The target is a DinB-like domain-containing protein from Chloroflexota.

Target sequence: MEAMMLKETAAYLERIEDLREQISSLLQTLPHEALNWRPDESSDDHAMNSIAVLATHTAGAEHFWIGEVIGGLPTTRDRAAEFETVVGDTAVLLQTLQTVRQQTRTILQTLTQEDLDGVRQAHDRVVPTRWALLHVIDHTALHLGHMQITAQLWQGGQAVNAPRWFQRLK

Starting minibinder sequence: VDLEKMSLEELARYVREEAEKAGMNLDREELSILLYAVANRYLARNPGNGELARRFAEAAKRVEKQ

Co-folded model of the target and the binder:
Amino acid sequence: MEAMMLKETAAYLERIEDLREQISSLLQTLPHEALNWRPDESSDDHAMNSIAVLATHTAGAEHFWIGEVIGGLPTTRDRAAEFETVVGDTAVLLQTLQTVRQQTRTILQTLTQEDLDGVRQAHDRVVPTRWALLHVIDHTALHLGHMQITAQLWQGGQAVNAPRWFQRLK
Amino acid sequence: VDLEKMSLEELARYVREEAEKAGMNLDREELSILLYAVANRYLARNPGNGELARRFAEAAKRVEKQ
Repeated sequence: MEAMMLKETAAYLERIEDLREQISSLLQTLPHEALNWRPDESSDDHAMNSIAVLATHTAGAEHFWIGEVIGGLPTTRDRAAEFETVVGDTAVLLQTLQTVRQQTRTILQTLTQEDLDGVRQAHDRVVPTRWALLHVIDHTALHLGHMQITAQLWQGGQAVNAPRWFQRLK
Repeated sequence: VDLEKMSLEELARYVREEAEKAGMNLDREELSILLYAVANRYLARNPGNGELARRFAEAAKRVEKQ
């Protein structure tokens, strides 16, 4: 437990880190071919996303909401590029996740109660800090689910050995 | 402590020292991230007076380049 972190913030961080670790664990169980595979190569209107795209997009959203909106990091996110992701191996994705992990931990360790109860500027909107943290949690959980189903489809319907909530440490 | 009279190097050192008092041992990249967060906090508190926030952000950029 982070001794200097607000208890509420620590609870959010714990959920974010658990979800990101489940993504990392999933990525490490899959061969390169599964990472870029798309379940449906239909027309350009409704192409489904690969696990590599979903992992990159999930990390990009965490970086945006916690890094840029809450933490004030320079505007660098390119959301459109996330959906064009193709990777040569798992290491690229794991490094992306590790980078955002470092950013999130550093920023959340410094949040005061005033920060947490307050607001931040997101483009042309003002959003509650707490909303942004909760959104990272629900967004990451949603896409983890998408990645898990995509992995199952690639494996011919077999379930991937992902930890369940009651089996996770913490 | 008069933050407005500090150089950018002094601002970075001040933030690092305050973080160390709070039990945080920051590497260069973490210090840069923290300096941006401090800048953003000041701007959120006082949107119409961003000079100190800009100086913290500039200090972050300098640390980032070291």

All structures and binding effects described here are model predictions, and none is an experimental measurement.

## Step 1: A37R

Would A37R strengthen the binder's predicted grip on the target? No, it weakens the grip, so the starting design remains the incumbent, the best design so far. A37, in the binder's second helix, makes a backbone-to-backbone hydrogen bond with target G71. With arginine there, the model cannot place the binder reliably. Two backbones this close probably leave little room for a long, charged side chain.

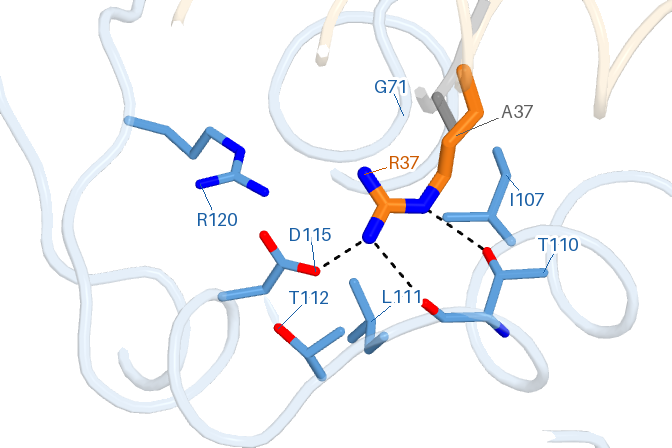
A37R near target G71, I107 and T110, with the old side chain in gray, the new one in orange and target residues in blue. These views use one predicted model apiece and draw its polar contacts as dashes; the text follows the consensus of the predictions, so the two can differ.

## Step 2: E30D

Is predicted binding lower or higher after E30D? Neither; it is essentially the same, and the incumbent stays. E30, early in the second helix, rests against target Q102. The shorter aspartate keeps that contact and hydrogen bonds to target Q102 and T106, while binder D27 and I33 also reach Q102. Extra hydrogen bonds may bring little here because these polar groups could otherwise bond to water.

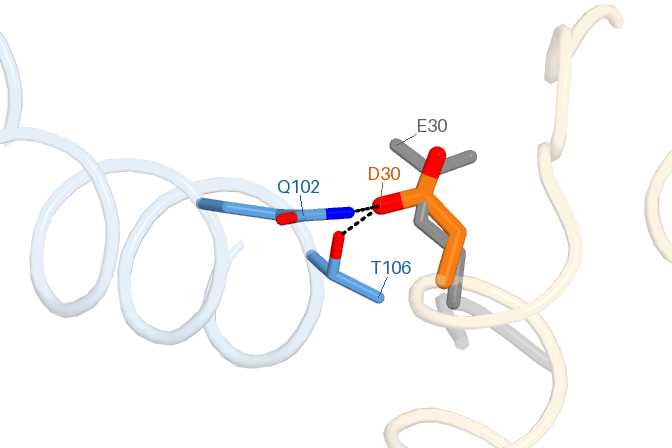
E30D beside target Q102 and T106.

## Step 3: E30Y

With E30Y, is the binder predicted to become less sticky toward the target? Yes, less sticky, so the mutation is dropped. Glutamate lies against target Q102, whereas the tyrosine variant has no dependable bound arrangement. A broad, rigid ring may fit this polar spot less easily than either acidic side chain.

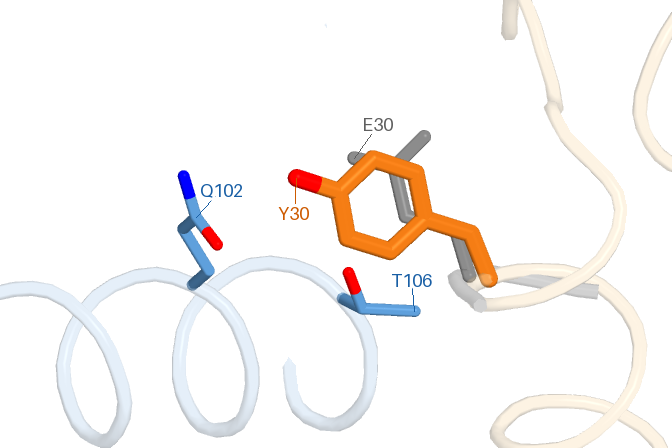
E30Y with target Q102 and T106.

## Step 4: R41L

Would R41L tighten the modelled hold on the target? No, it loosens it, and the incumbent stands. Binder R41, further along the second helix, hydrogen bonds to the backbone of target T110 and lies against target D115, forming a salt bridge. A leucine side chain can supply neither the hydrogen bond nor the charge, which plausibly explains why the model no longer settles on a complex.

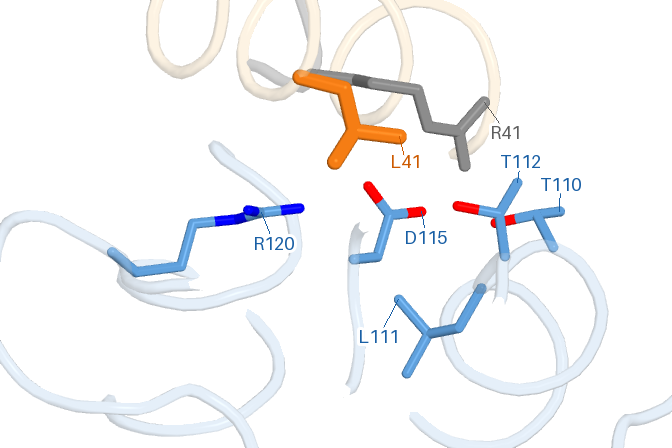
R41L laid onto the earlier design's pose, near target T110, D115 and R120.

## Step 5: E29D and L43K

Is predicted binding lower or higher after E29D and L43K together? Much higher, and this variant becomes the incumbent. Both sites are in the binder's second helix. Residue 29 only grazes target Q102 before and after, and residue 43 has no lasting contact with the target as leucine or lysine. The one new contact, between binder A22 and target A3, hardly explains so large a gain. Lysine might suit a water-facing position better, but this step cannot separate the two mutations.

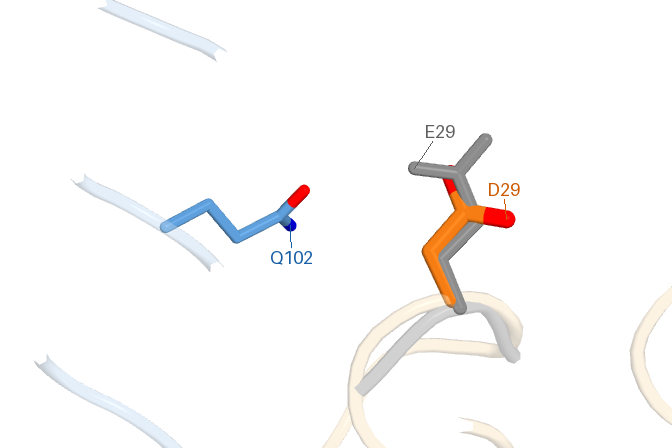
E29D near target Q102.

## Step 6: L26P

With L26P, does the modelled binder become less sticky? No, it becomes stickier, and the mutation joins the incumbent. Residue 26 sits in the loop before the second helix and makes no regular contact with the target in either form. Elsewhere, binder L34 trades target T110 for T106. Proline restricts backbone motion, so it may steady the loop and help position the helix, though the contacts do not establish this.

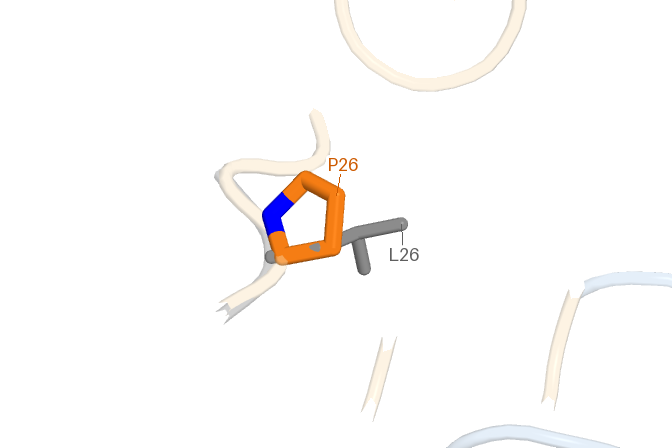
L26P, with no target residue close enough to be drawn.

## Step 7: D29V and A37K

Would D29V with A37K strengthen predicted binding? No, the pair weakens it greatly and is discarded. In the incumbent, binder D29 brushes target Q102 and binder A37 hydrogen bonds through its backbone to target G71. The variant cannot be positioned with confidence. Lysine at 37 is the likelier cause, since the similarly long arginine also fares poorly there, but valine, which is less suited to helices, may contribute.

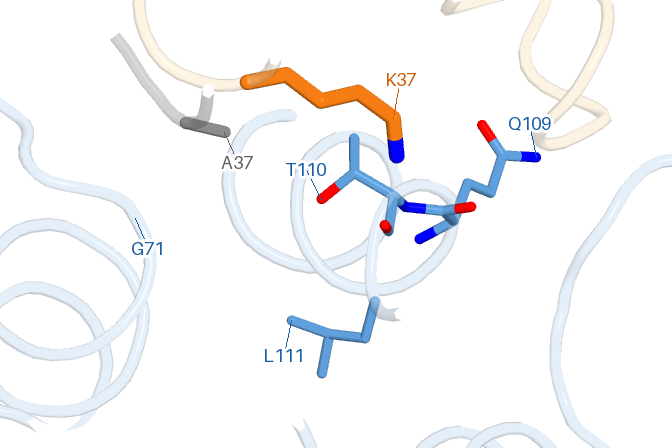
A37K laid onto the earlier design's pose, near target G71, Q109, T110 and L111.

## Step 8: I33S

Is computed binding lower or higher after I33S? Far lower, so the incumbent keeps isoleucine. Binder I33, in the second helix, nestles among target L73, Q103, T106 and I107. Serine only skims target G71, L73 and T106, and binder E30 loses its contact with target Q102. A small polar side chain seems unable to fill the greasy space between the target's loop and helix.

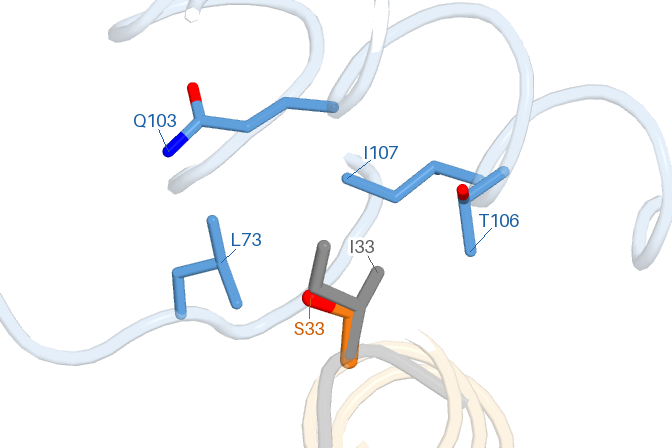
I33S among target L73, Q103, T106 and I107.

## Step 9: A22L and R41K

With A22L and R41K, is the binder expected to become less sticky? No, it is about equally sticky, and neither mutation is kept. In the binder's first helix, A22 lightly meets target E2, A3 and M4, while leucine sits against M4. Binder K41 keeps the salt bridge to target D115 but lacks arginine's hydrogen bond to T110, and binder N40 loses its bond to the backbone of target V69. Positive charge may be what matters most at 41, although a gain from one mutation could hide a loss from the other.

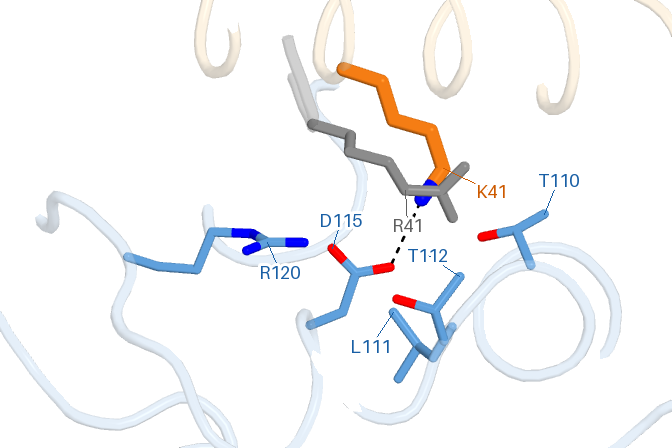
R41K near target T110, D115 and R120.

## Step 10: Y36V

Would Y36V improve the predicted grip? No, it weakens it sharply, leaving the incumbent in place. The ring of Y36, midway along the binder's second helix, covers target loop residues G72, L73 and P74. With valine, the model finds no convincing way to dock the binder. Valine is hydrophobic, but probably too short to replace a flat ring spread across this loop.

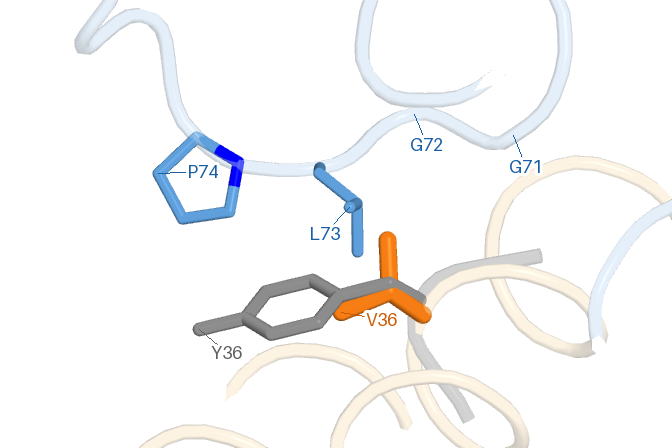
Y36V beside target G71, G72, L73 and P74.

## Step 11: I33V

Is modelled binding lower or higher after I33V? Neither; it hardly moves, and isoleucine stays. Valine at binder position 33 still meets target L73, T106 and I107, giving up Q103, while binder E30 slips away from target Q102. Set beside the serine result, this suggests that the site needs a branched hydrophobic side chain but can spare one carbon.

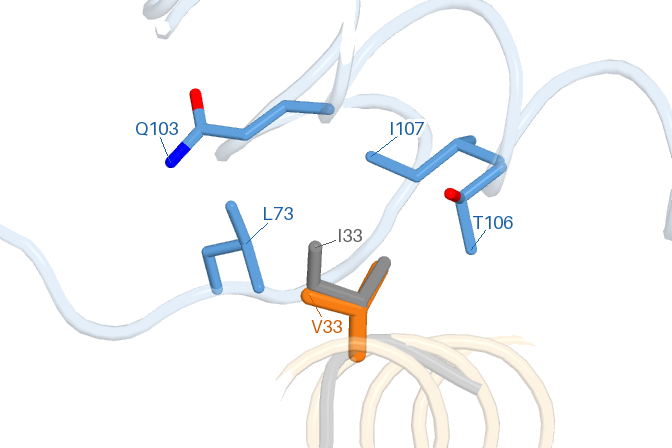
I33V with target L73, Q103, T106 and I107.

## Step 12: Y36W

With Y36W, does the binder lose predicted stickiness? No, it is about as sticky as before, so the incumbent is unchanged. Tryptophan keeps tyrosine's contacts with target L73 and P74, though not G72. Binder N40 loses its hydrogen bond to target V69, and binder R41 and R45 lie less snugly against target D115 and E114. Either aromatic ring appears to cover the loop adequately.

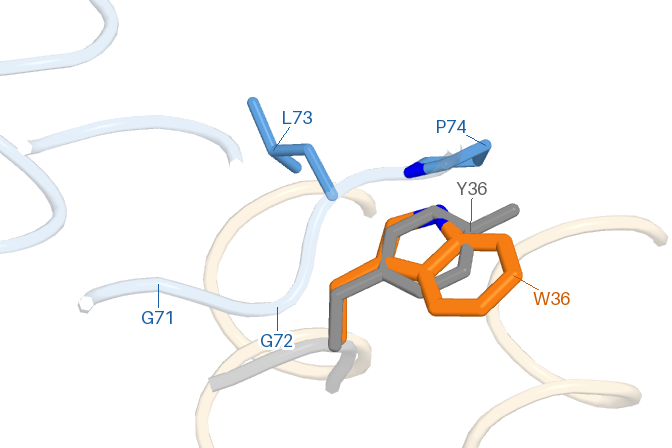
Y36W against the target loop at G72, L73 and P74.

## Step 13: R45I

Would R45I strengthen the computed hold on the target? No, it weakens it severely, and arginine is retained. Binder R45, toward the end of the second helix, hydrogen bonds to target T112, leans on E114 and forms salt bridges with E114 and D115. Isoleucine maintains none of these contacts. This acidic patch seems to call for both reach and positive charge.

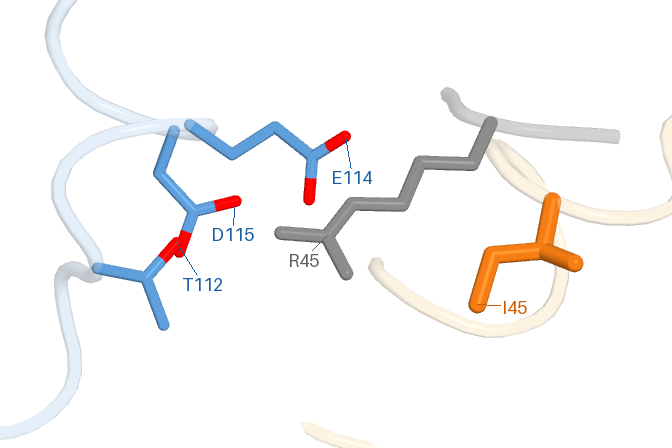
R45I near target T112, E114 and D115.

## Step 14: Y36S

Is predicted binding lower or higher after Y36S? Much lower, and the mutation is set aside. Where binder Y36 lies across target G72, L73 and P74, serine makes only glancing contact with G71, G72 and L73. Both small replacements, one polar and one hydrophobic, fare badly while tryptophan holds level, pointing to a need for a large aromatic surface.

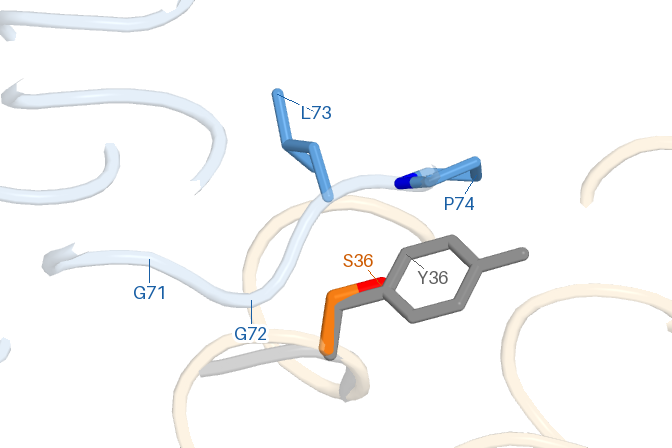
Y36S beside target G71, G72, L73 and P74.

## Step 15: D29E

With D29E, is the binder predicted to be less sticky? No, it is stickier, and this return to the original glutamate becomes the incumbent. Either acid only brushes target Q102. Binder L34 regains target T110, but binder E30 loses Q102, and binder R45 loses its hydrogen bond to T112 and salt bridge to D115. These shifts do not explain the gain, though glutamate generally suits helices better than aspartate. The reversal also suggests that L43K drove the improvement in step 5.

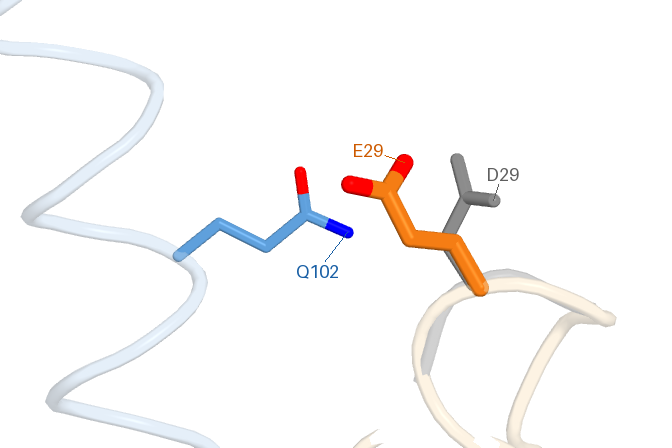
D29E near target Q102.

## Step 16: L34A

Would L34A strengthen the modelled grip? Yes, it strengthens it, and the mutation is carried forward. L34, in the binder's second helix, presses against target T106 and T110, whereas alanine just reaches T110. Less contact therefore accompanies better predicted binding. Leucine may crowd the two threonines, or alanine may favor the helix, but the contacts leave the reason open.

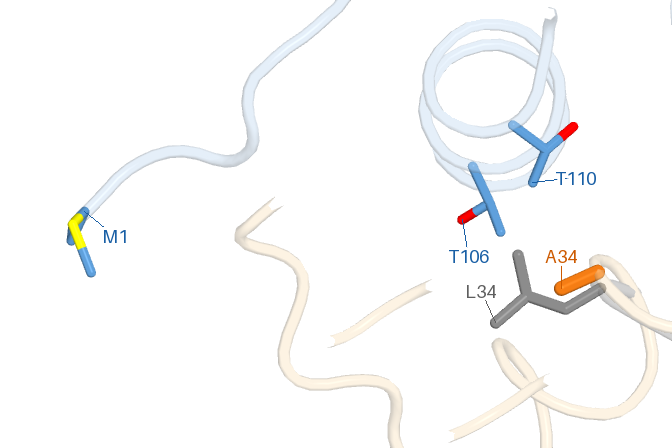
L34A with target M1, T106 and T110.

## Step 17: E30R

Is expected binding lower or higher after E30R? Neither; it is essentially unchanged, and glutamate stays. Binder residue 30 rests on target T106 in both forms, and binder A37 gains a contact with target T110. Since reversing the charge matters so little, this position seems to accept acidic and basic side chains alike, though not tyrosine's ring.

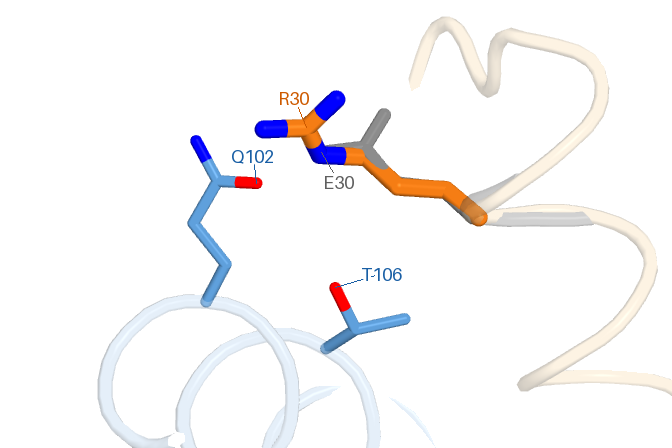
E30R beside target Q102 and T106.

## Step 18: A22G

With A22G, does the binder become less sticky in the model? Yes, less sticky, so alanine is kept. Binder A22 grazes target M4, and glycine is similarly marginal beside target E2, A3 and M4. Binder E30 moves from target T106 to Q102. These small changes do not account for the loss, which may come from glycine's flexibility loosening the end of the first helix.

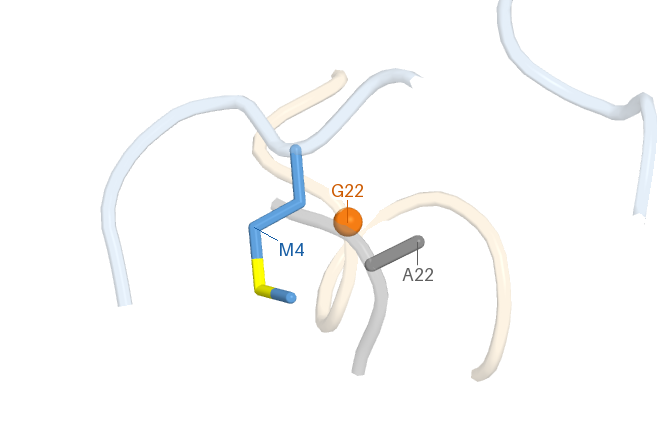
A22G near target M4.

## What the target wants

The best design is the incumbent from step 16, which differs from the start by L26P, L34A and L43K. It is predicted to bind far better, with a confidently modelled interface.

Final minibinder sequence: VDLEKMSLEELARYVREEAEKAGMNPDREELSIALYAVANRYKARNPGNGELARRFAEAAKRVEKQ

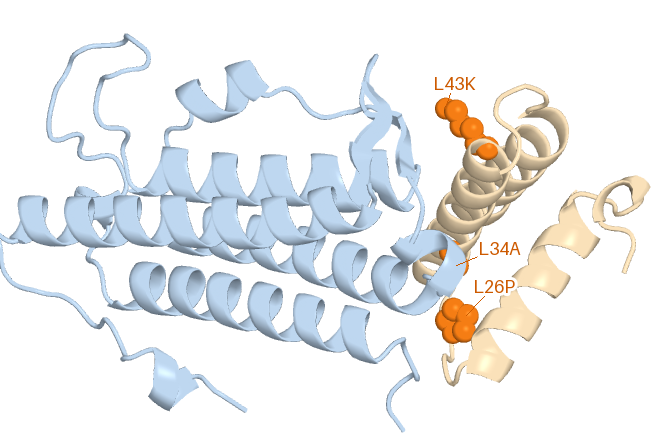
The whole final complex, with the target in pale blue, the binder in pale orange and side chains that differ from the start as orange spheres.

The predictions favor an interface carried by the binder's second helix. Position 33 wants isoleucine or valine against target L73, T106 and I107, and position 36 wants tyrosine or tryptophan over target L73 and P74. Alanine suits position 37, where the backbone meets target G71. Binder N40, never mutated, hydrogen bonds to the backbones of target V69 and I70. Positions 41 and 45 favor long, positive side chains facing target D115 and E114, with arginine the best-supported choice.

Around this core, the predictions favor alanine at binder position 34, proline at 26, glutamate at 29 and probably lysine at 43, none of which makes much direct contact. They argue against serine at 33, small residues at 36, long side chains at 37, hydrophobic replacements at 41 or 45, tyrosine at 30 and glycine at 22.